# Designing a minibinder against a restriction-modification M subunit domain

The target was the type I restriction-modification system subunit M N-terminal domain-containing protein from Rhodobacterales.

Target sequence: MNVQQHKKLTDDIWEIAKRLRGPYRPPQYRLVMLPMVVLRRLDCVLEDSIDRVHAECTRLKAAGTPEKAMERMLARVADPDRKQPLYNTSKYTFARLTADSENIAPNLVAYINGFSPTARAIFEKFNFAEQIQKLEDSNRLFHIV

Starting binder: SNEFLLDLAIEILEIYKSKKKSKKSPEEKEKIKYLKMLYKELKYILKDDPEANKILEEMEKKL

Predicted starting complex, target first:
């Protein structure tokens, strides 16, 4: 871990906090802030591999590849060094989510559903799907993405 | 799963522990407040993983 990496994480946390000040009060920040920080961190790790993972996922599905083999193969496409079983099979990155502000809710759901199983499980621990729905229902989701 | 969250918690801890001796603007103080809040939340999520908790306690003493 290095100073540049620490500065980026700190700046991301600060930006998320500034965006939440409008729709949330401080005790409520915990419901959304940590999930958003984790999303930004996963995006940093995975954004450069999104298109090749999406293409490989499409090819493997057409070939009828068993699910466990797909998980192993997609993780290797995302990270050849095999440090973590992390990937995302969607067509989205954080930049693409923000570029299509009118469709943020369904696109964010598709983005989260595209994560590898271990990463998806993190968002279940946050109960983040409920928060996405609440923010969309109040027309606030595009402010924090 | 827990490895990603643990690594994030360690990074956050390293960041705010490294800043505690410097003179800080109000903006920097507020950033540290959010880092501490996030660290506490991650520690809560990891509470049922005794290996993760041991590592975090060791890092808290080291830093």
């Amino acid at each position: 871990m290095n100073v540049q990496q620490h500065k980026k994480l700190t700046d991301d946390i600060w930006e998320i906090a500034k965006r939440l000040r409008g729709p949330y009060r401080p005790p409520q920040y915990r419901l959304v802030m940590l999930p958003m920080v984790v999303l930004r961190r996963l995006d940093c790790v995975l954004e450069d591999s999104i298109d090749r993972v999406h293409a490989e996922c499409t090819r493997l599905k057409a070939a009828g590849t068993p699910e466990k083999a797909m998980e192993r193969m997609l993780a290797r496409v995302a990270d050849p060094d095999r440090k973590q079983p992390l990937y995302n099979t969607s067509k989205y990155t954080f930049a693409r989510l923000t570029a299509d502000s009118e469709n943020i809710a369904p696109n964010l759901v598709a983005y989260i559903n595209g994560f590898s199983p271990t990463a998806r499980a993190i968002f279940e621990k946050f109960n983040f799907a409920e928060q996405i729905q609440k923010l969309e229902d109040s027309n606030r989701l595009f402010h924090i993405v | 799963s827990n490895e990603f969250l643990l690594d994030l918690a360690i990074e956050i801890l390293e960041i705010y522990k490294s800043k505690k001796k410097s003179k800080k603007s109000p903006e920097e103080k507020e950033k540290i407040k959010y880092l501490k809040m996030l660290y506490k939340e991650l520690k809560y999520i990891l509470k049922d993983d005794p290996e993760a908790n041991k590592i975090l306690e060791e890092m808290e003493k080291k830093l």

All structures and changes in binding described here were computed, not measured.

## Design 1: K31R

K31R left predicted binding about level with the starting binder, the initial reference. In the binder's second helix, Lys31 had rested against target Thr10 and Trp14. Arginine kept the Trp14 contact and traded Thr10 for a salt bridge to target Asp11, with no evident net benefit.

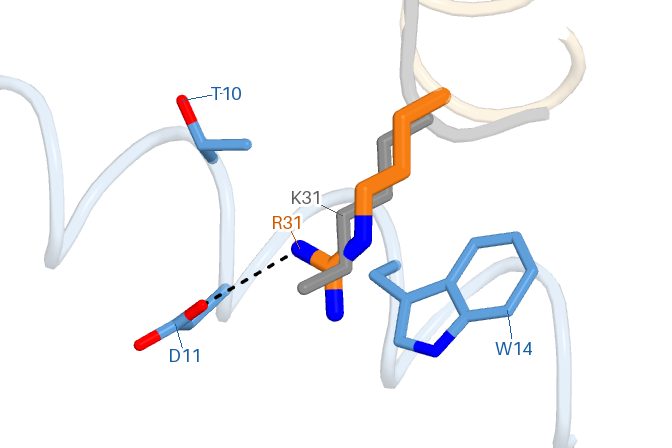
K31R beside target Thr10, Asp11 and Trp14, with the old side chain gray, the new one orange and target residues blue. The close-ups each come from a single predicted structure, whose polar contacts are dashed; the discussion ignores those that don't recur across predictions.

## Design 2: I45A

No appreciable change in affinity was expected from I45A, and it was not kept. Farther along the second helix, Ile45 had touched target Phe126, whereas alanine made a backbone hydrogen bond to target Lys125. Binder Asn2 lost its own bond to that lysine, possibly offsetting the gain.

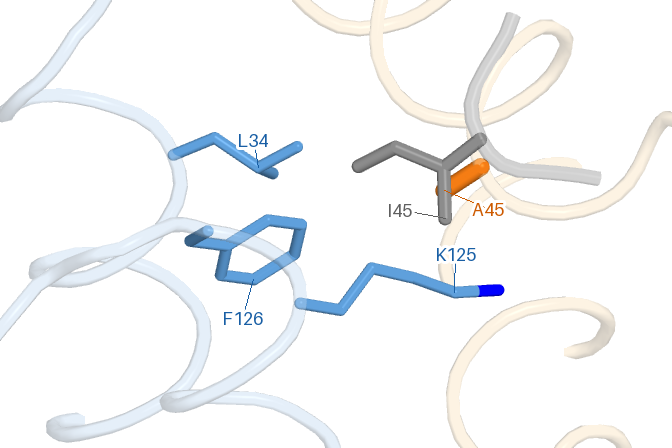
I45A with target Leu34, Lys125 and Phe126.

## Design 3: E3G

With E3G, predicted binding stayed much the same, as did the reference. Glutamate and glycine both merely grazed target Gln84, suggesting that this first-helix side chain contributed little.

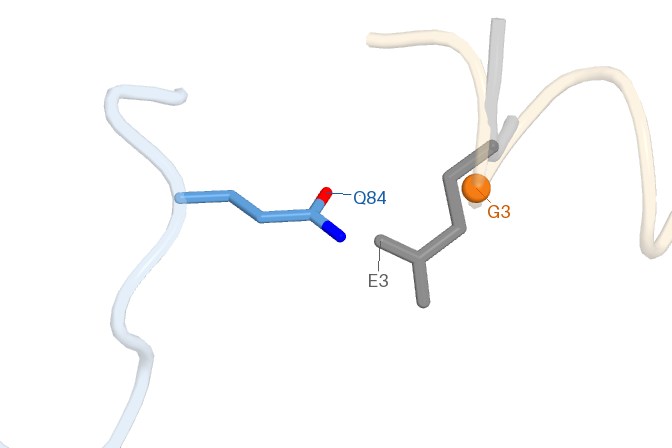
E3G near target Gln84.

## Design 4: E11Y

The E11Y design was predicted to bind far more weakly and was dropped. Glu11, in the first helix, had contacted target His6 and Leu9 and formed a salt bridge with Arg41. Tyrosine gave up that bridge while adding contact with target Met1 and hydrogen bonds to the backbone of Gln5 and His6. The bulky ring may have suited the site poorly despite these additions.

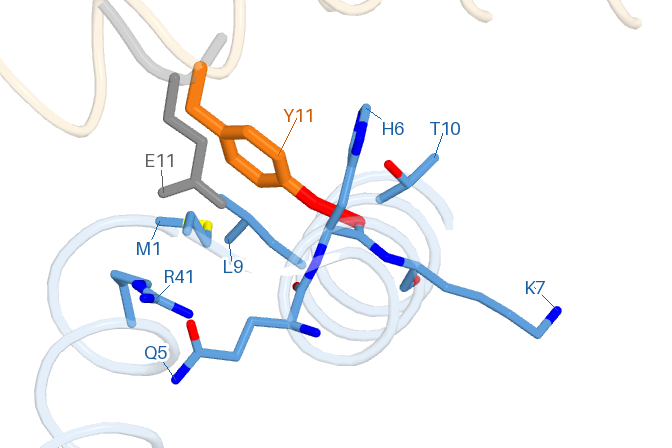
E11Y among target Met1, Gln5, His6, Leu9 and Arg41.

## Design 5: E41G

E41G was expected to leave affinity roughly unchanged and was set aside. In the second helix, Glu41 had paired with target Arg30 and leaned on target Leu34; glycine only brushed the latter. New contacts from binder Leu8 to target Val37 and Val38 may have compensated.

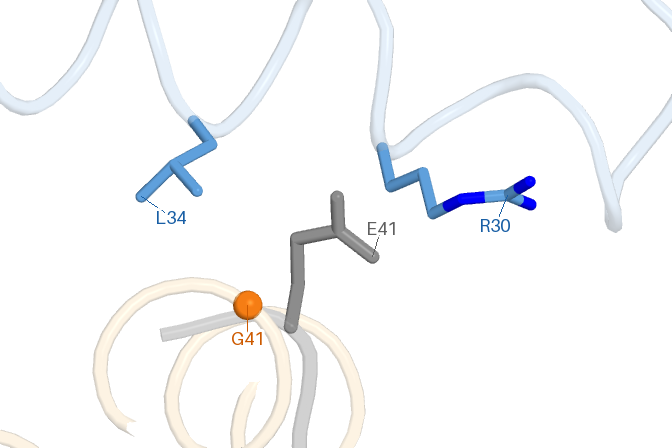
E41G opposite target Arg30 and Leu34.

## Design 6: L38V

L38V was predicted to bind more tightly and became the reference. In the second helix, leucine had met target Ile13, Met33 and Leu34; valine kept the first two and exchanged Leu34 for Val37. Binder Ile12, Leu35 and Met37 also gained contacts with target Ile13, Thr10 and Tyr29, respectively. The shorter hydrophobic side chain perhaps let its neighbors settle against the target.

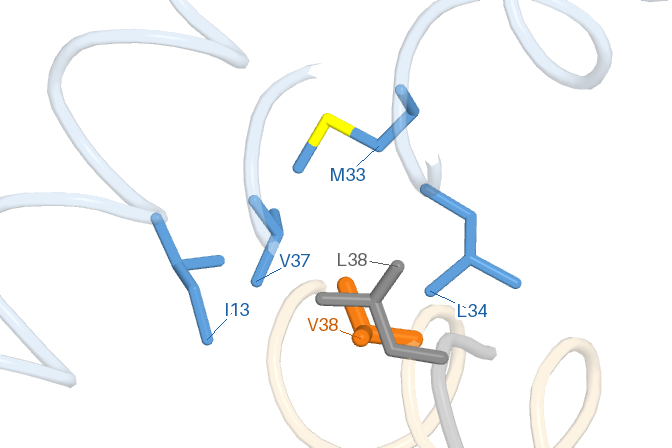
L38V with target Ile13, Met33, Leu34 and Val37.

## Design 7: I45A

Added to the Val38 reference, I45A was expected to enhance affinity, and it was carried forward. Contact with target Phe126 again gave way to a backbone hydrogen bond to Lys125, this time with no loss elsewhere. The contrast with Design 2 suggested that the value of this replacement depended on the rest of the binder.

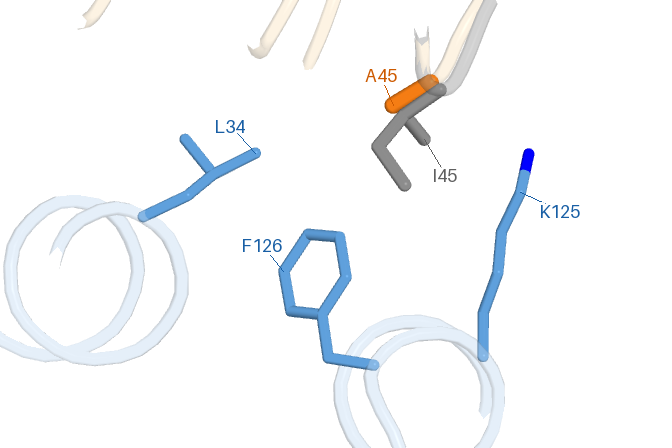
I45A in the Val38 binder, beside target Leu34, Lys125 and Phe126.

## Design 8: L35F

Weaker binding was predicted for L35F, so leucine stayed. At this second-helix position, phenylalanine retained leucine's contact with target Thr10 and also reached Ile13. However, binder Lys31 lost contact with target Thr10 and a salt bridge to Asp11, suggesting that the ring disturbed its neighbors.

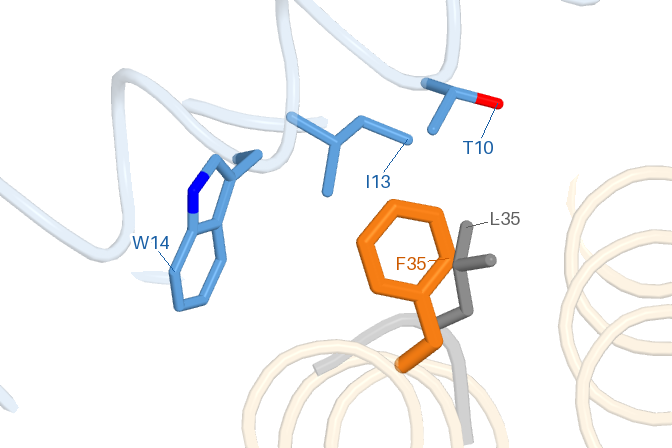
L35F near target Thr10, Ile13 and Trp14.

## Design 9: L5V

L5V was expected to reduce affinity sharply and was discarded. Both side chains, early in the first helix, touched target Ile122, so the contacts did not explain the drop. Leucine's longer reach may have given a snugger hydrophobic fit.

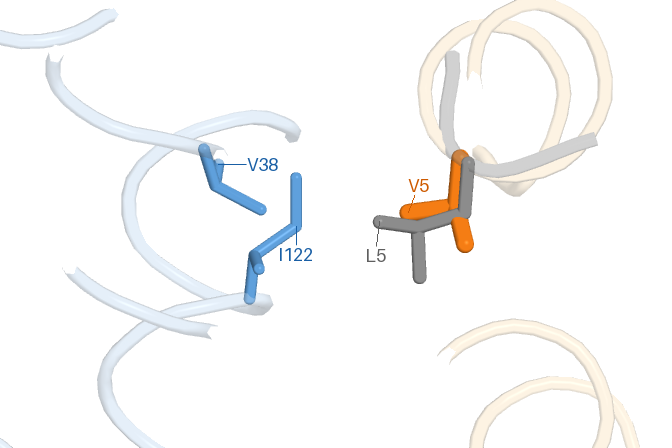
L5V with target Val38 and Ile122.

## Design 10: I32A

Predicted binding hardly moved with I32A, and the reference stood. Neither isoleucine nor alanine made a lasting target contact from this second-helix position, consistent with a minor role in recognition.

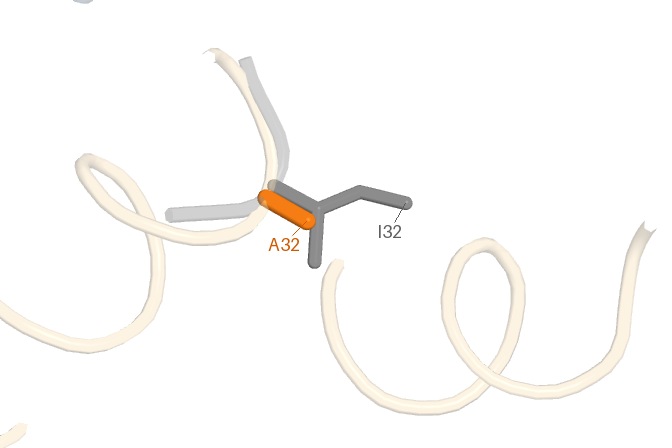
I32A, with no target residue near enough to be drawn.

## Design 11: E11Q

The E11Q design was predicted to bind about as well as the reference and was not adopted. Neutral glutamine touched target Met1, giving up glutamate's contacts with His6 and Leu9 and its salt bridge to Arg41. The negative charge therefore seemed dispensable.

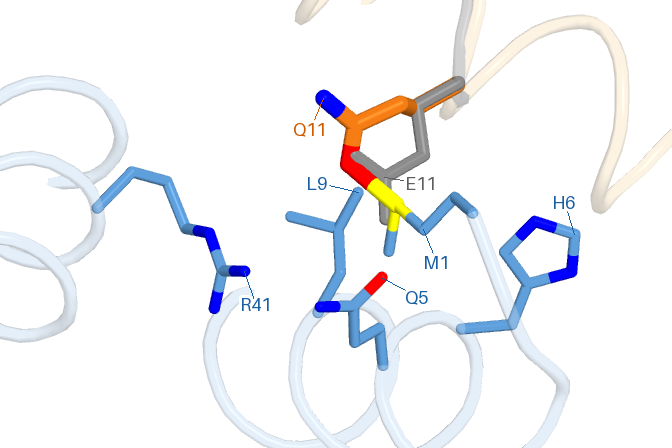
E11Q among target Met1, His6, Leu9 and Arg41.

## Design 12: E11N

E11N was expected to enhance affinity and joined the reference. Asparagine also gave up target Leu9 and Arg41, but it nestled against Met1 and His6, hydrogen bonding to the Met1 backbone and to His6. One carbon shorter than glutamine and much smaller than tyrosine, it apparently placed its polar group at a better distance from these partners.

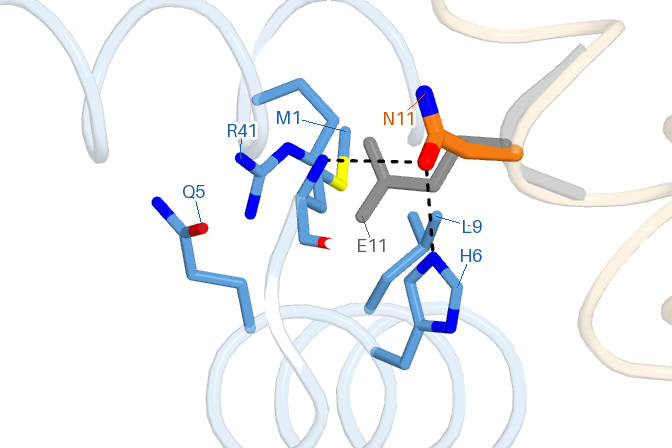
E11N among target Met1, His6, Leu9 and Arg41.

## Design 13: K31V

The K31V design was predicted to bind much more weakly and was rejected. Lysine had lain against target Trp14; valine touched Trp14, Ala17 and Lys18, but the binder shifted on the target and its Asn11 lost hold of target Met1. Since arginine had been tolerated, this position seemed to prefer a long, positive side chain to a short, branched one.

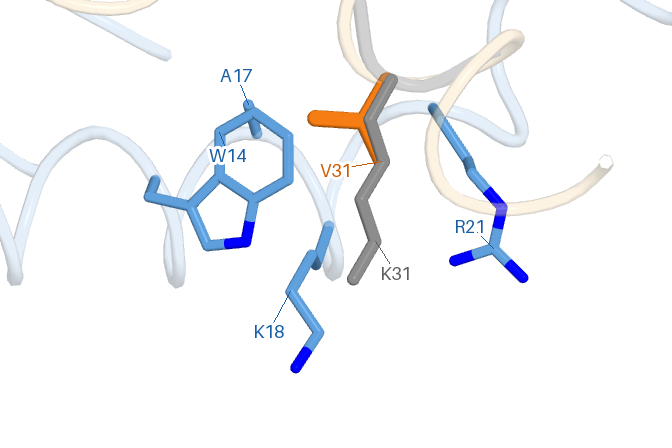
K31V with target Trp14, Ala17, Lys18 and Arg21, the old binder superimposed on the new pose.

## Design 14: E41F

A large reduction in affinity was expected from E41F, which was not retained. Phenylalanine kept glutamate's contacts with target Arg30 and Leu34 and added Tyr29 and Met33, but could form no salt bridge. Binder Asn11 also lost both hydrogen bonds. Glycine had earlier given up the bridge harmlessly, so bulk was the likelier cause.

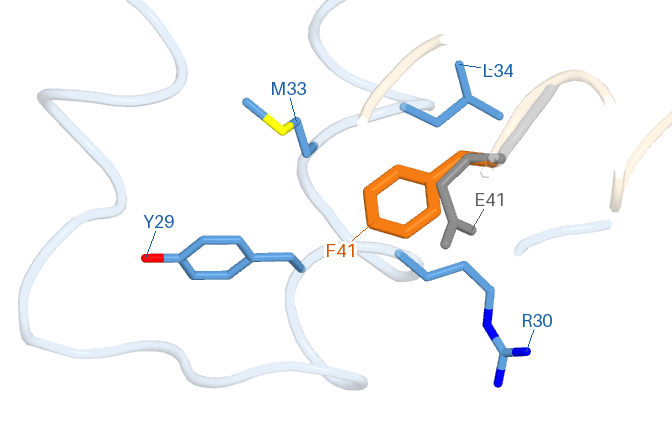
E41F against target Tyr29, Arg30, Met33 and Leu34.

## Design 15: A45L

With A45L, the binder was predicted to bind far more weakly, and alanine remained. Leucine reached target Leu34 and Phe126 but forfeited the backbone hydrogen bond to Lys125, while binder Asn11 lost its bond to target Met1. As with isoleucine, a larger side chain may have kept the backbone away from Lys125.

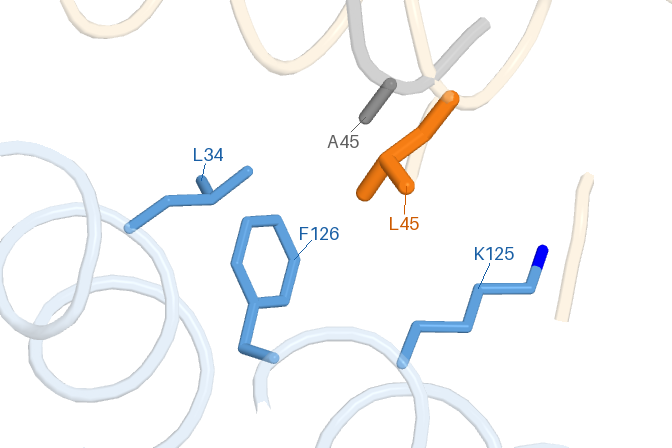
A45L beside target Leu34, Lys125 and Phe126.

## Design 16: I15T

I15T was expected to reduce affinity and was abandoned. In the first helix, Ile15 had covered target His6 and Leu9. Threonine hydrogen bonded to His6 but no longer reached Leu9, and binder Asn11 lost both its hydrogen bonds. The hydroxyl may have competed for His6 while offering less hydrophobic surface.

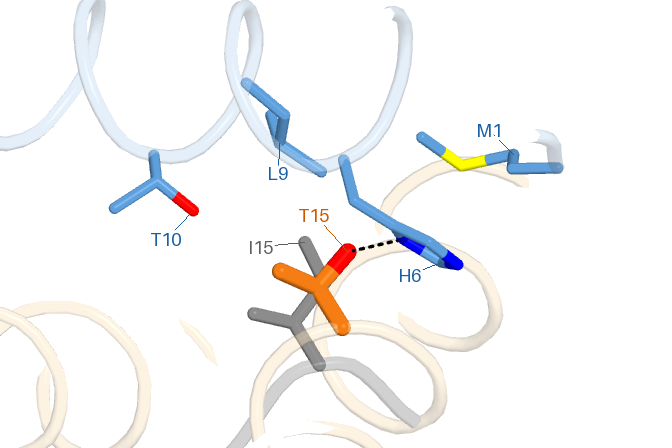
I15T near target Met1, His6, Leu9 and Thr10.

## Design 17: L8F

Much weaker binding was predicted for L8F, leaving the reference unchanged. In the first helix, Leu8 had sat against target Leu9 and Arg41. Phenylalanine added target Val37 and Val38, yet binder Asn11 lost its bonds to target Met1 and His6. The ring may have nudged the helix out of place.

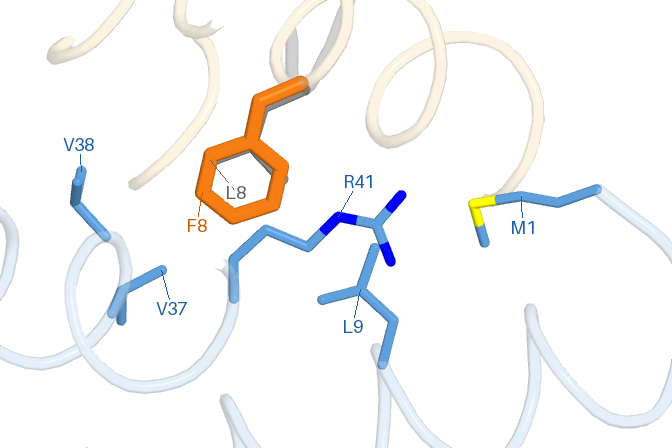
L8F among target Leu9, Val37, Val38 and Arg41.

## The final binder and the target's preferences

The best binder was Design 12, carrying L38V, I45A and E11N. It was predicted to bind far more tightly than the starting binder, with a confidently modelled interface.

Final sequence: SNEFLLDLAINILEIYKSKKKSKKSPEEKEKIKYLKMVYKELKYALKDDPEANKILEEMEKKL

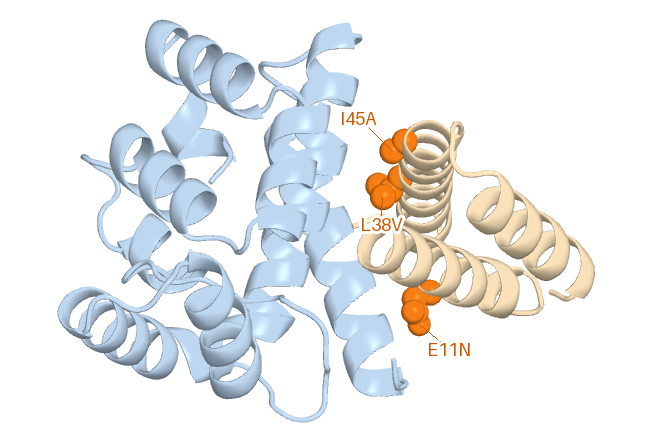
The final complex, with the target pale blue, the binder pale orange and side chains differing from the start as orange spheres.

The predictions favored moderately sized hydrophobic side chains on the binder: Leu5 against target Ile122, Leu8 and Ile15 against target Leu9, Leu35 against target Thr10, and Val38 against target Ile13, Met33 and Val37. Binder Phe4 and Tyr34, never varied, supplied aromatic contacts with target Arg41 and Leu42 and with target Trp14, Ala17 and Tyr29, respectively.

Elsewhere, the models favored a short amide at binder position 11 for target Met1 and His6, a long basic side chain at 31 beside target Trp14, and, alongside Val38, alanine at 45 for a backbone bond to target Lys125. Binder positions 3, 32 and 41 tolerated smaller residues.

The predictions argued against aromatic rings at binder positions 8, 11, 35 and 41, valine at 5 or 31, threonine at 15 and leucine at 45. Extra contacts from a larger side chain repeatedly came with weaker predicted binding, often alongside the loss of hydrogen bonds elsewhere.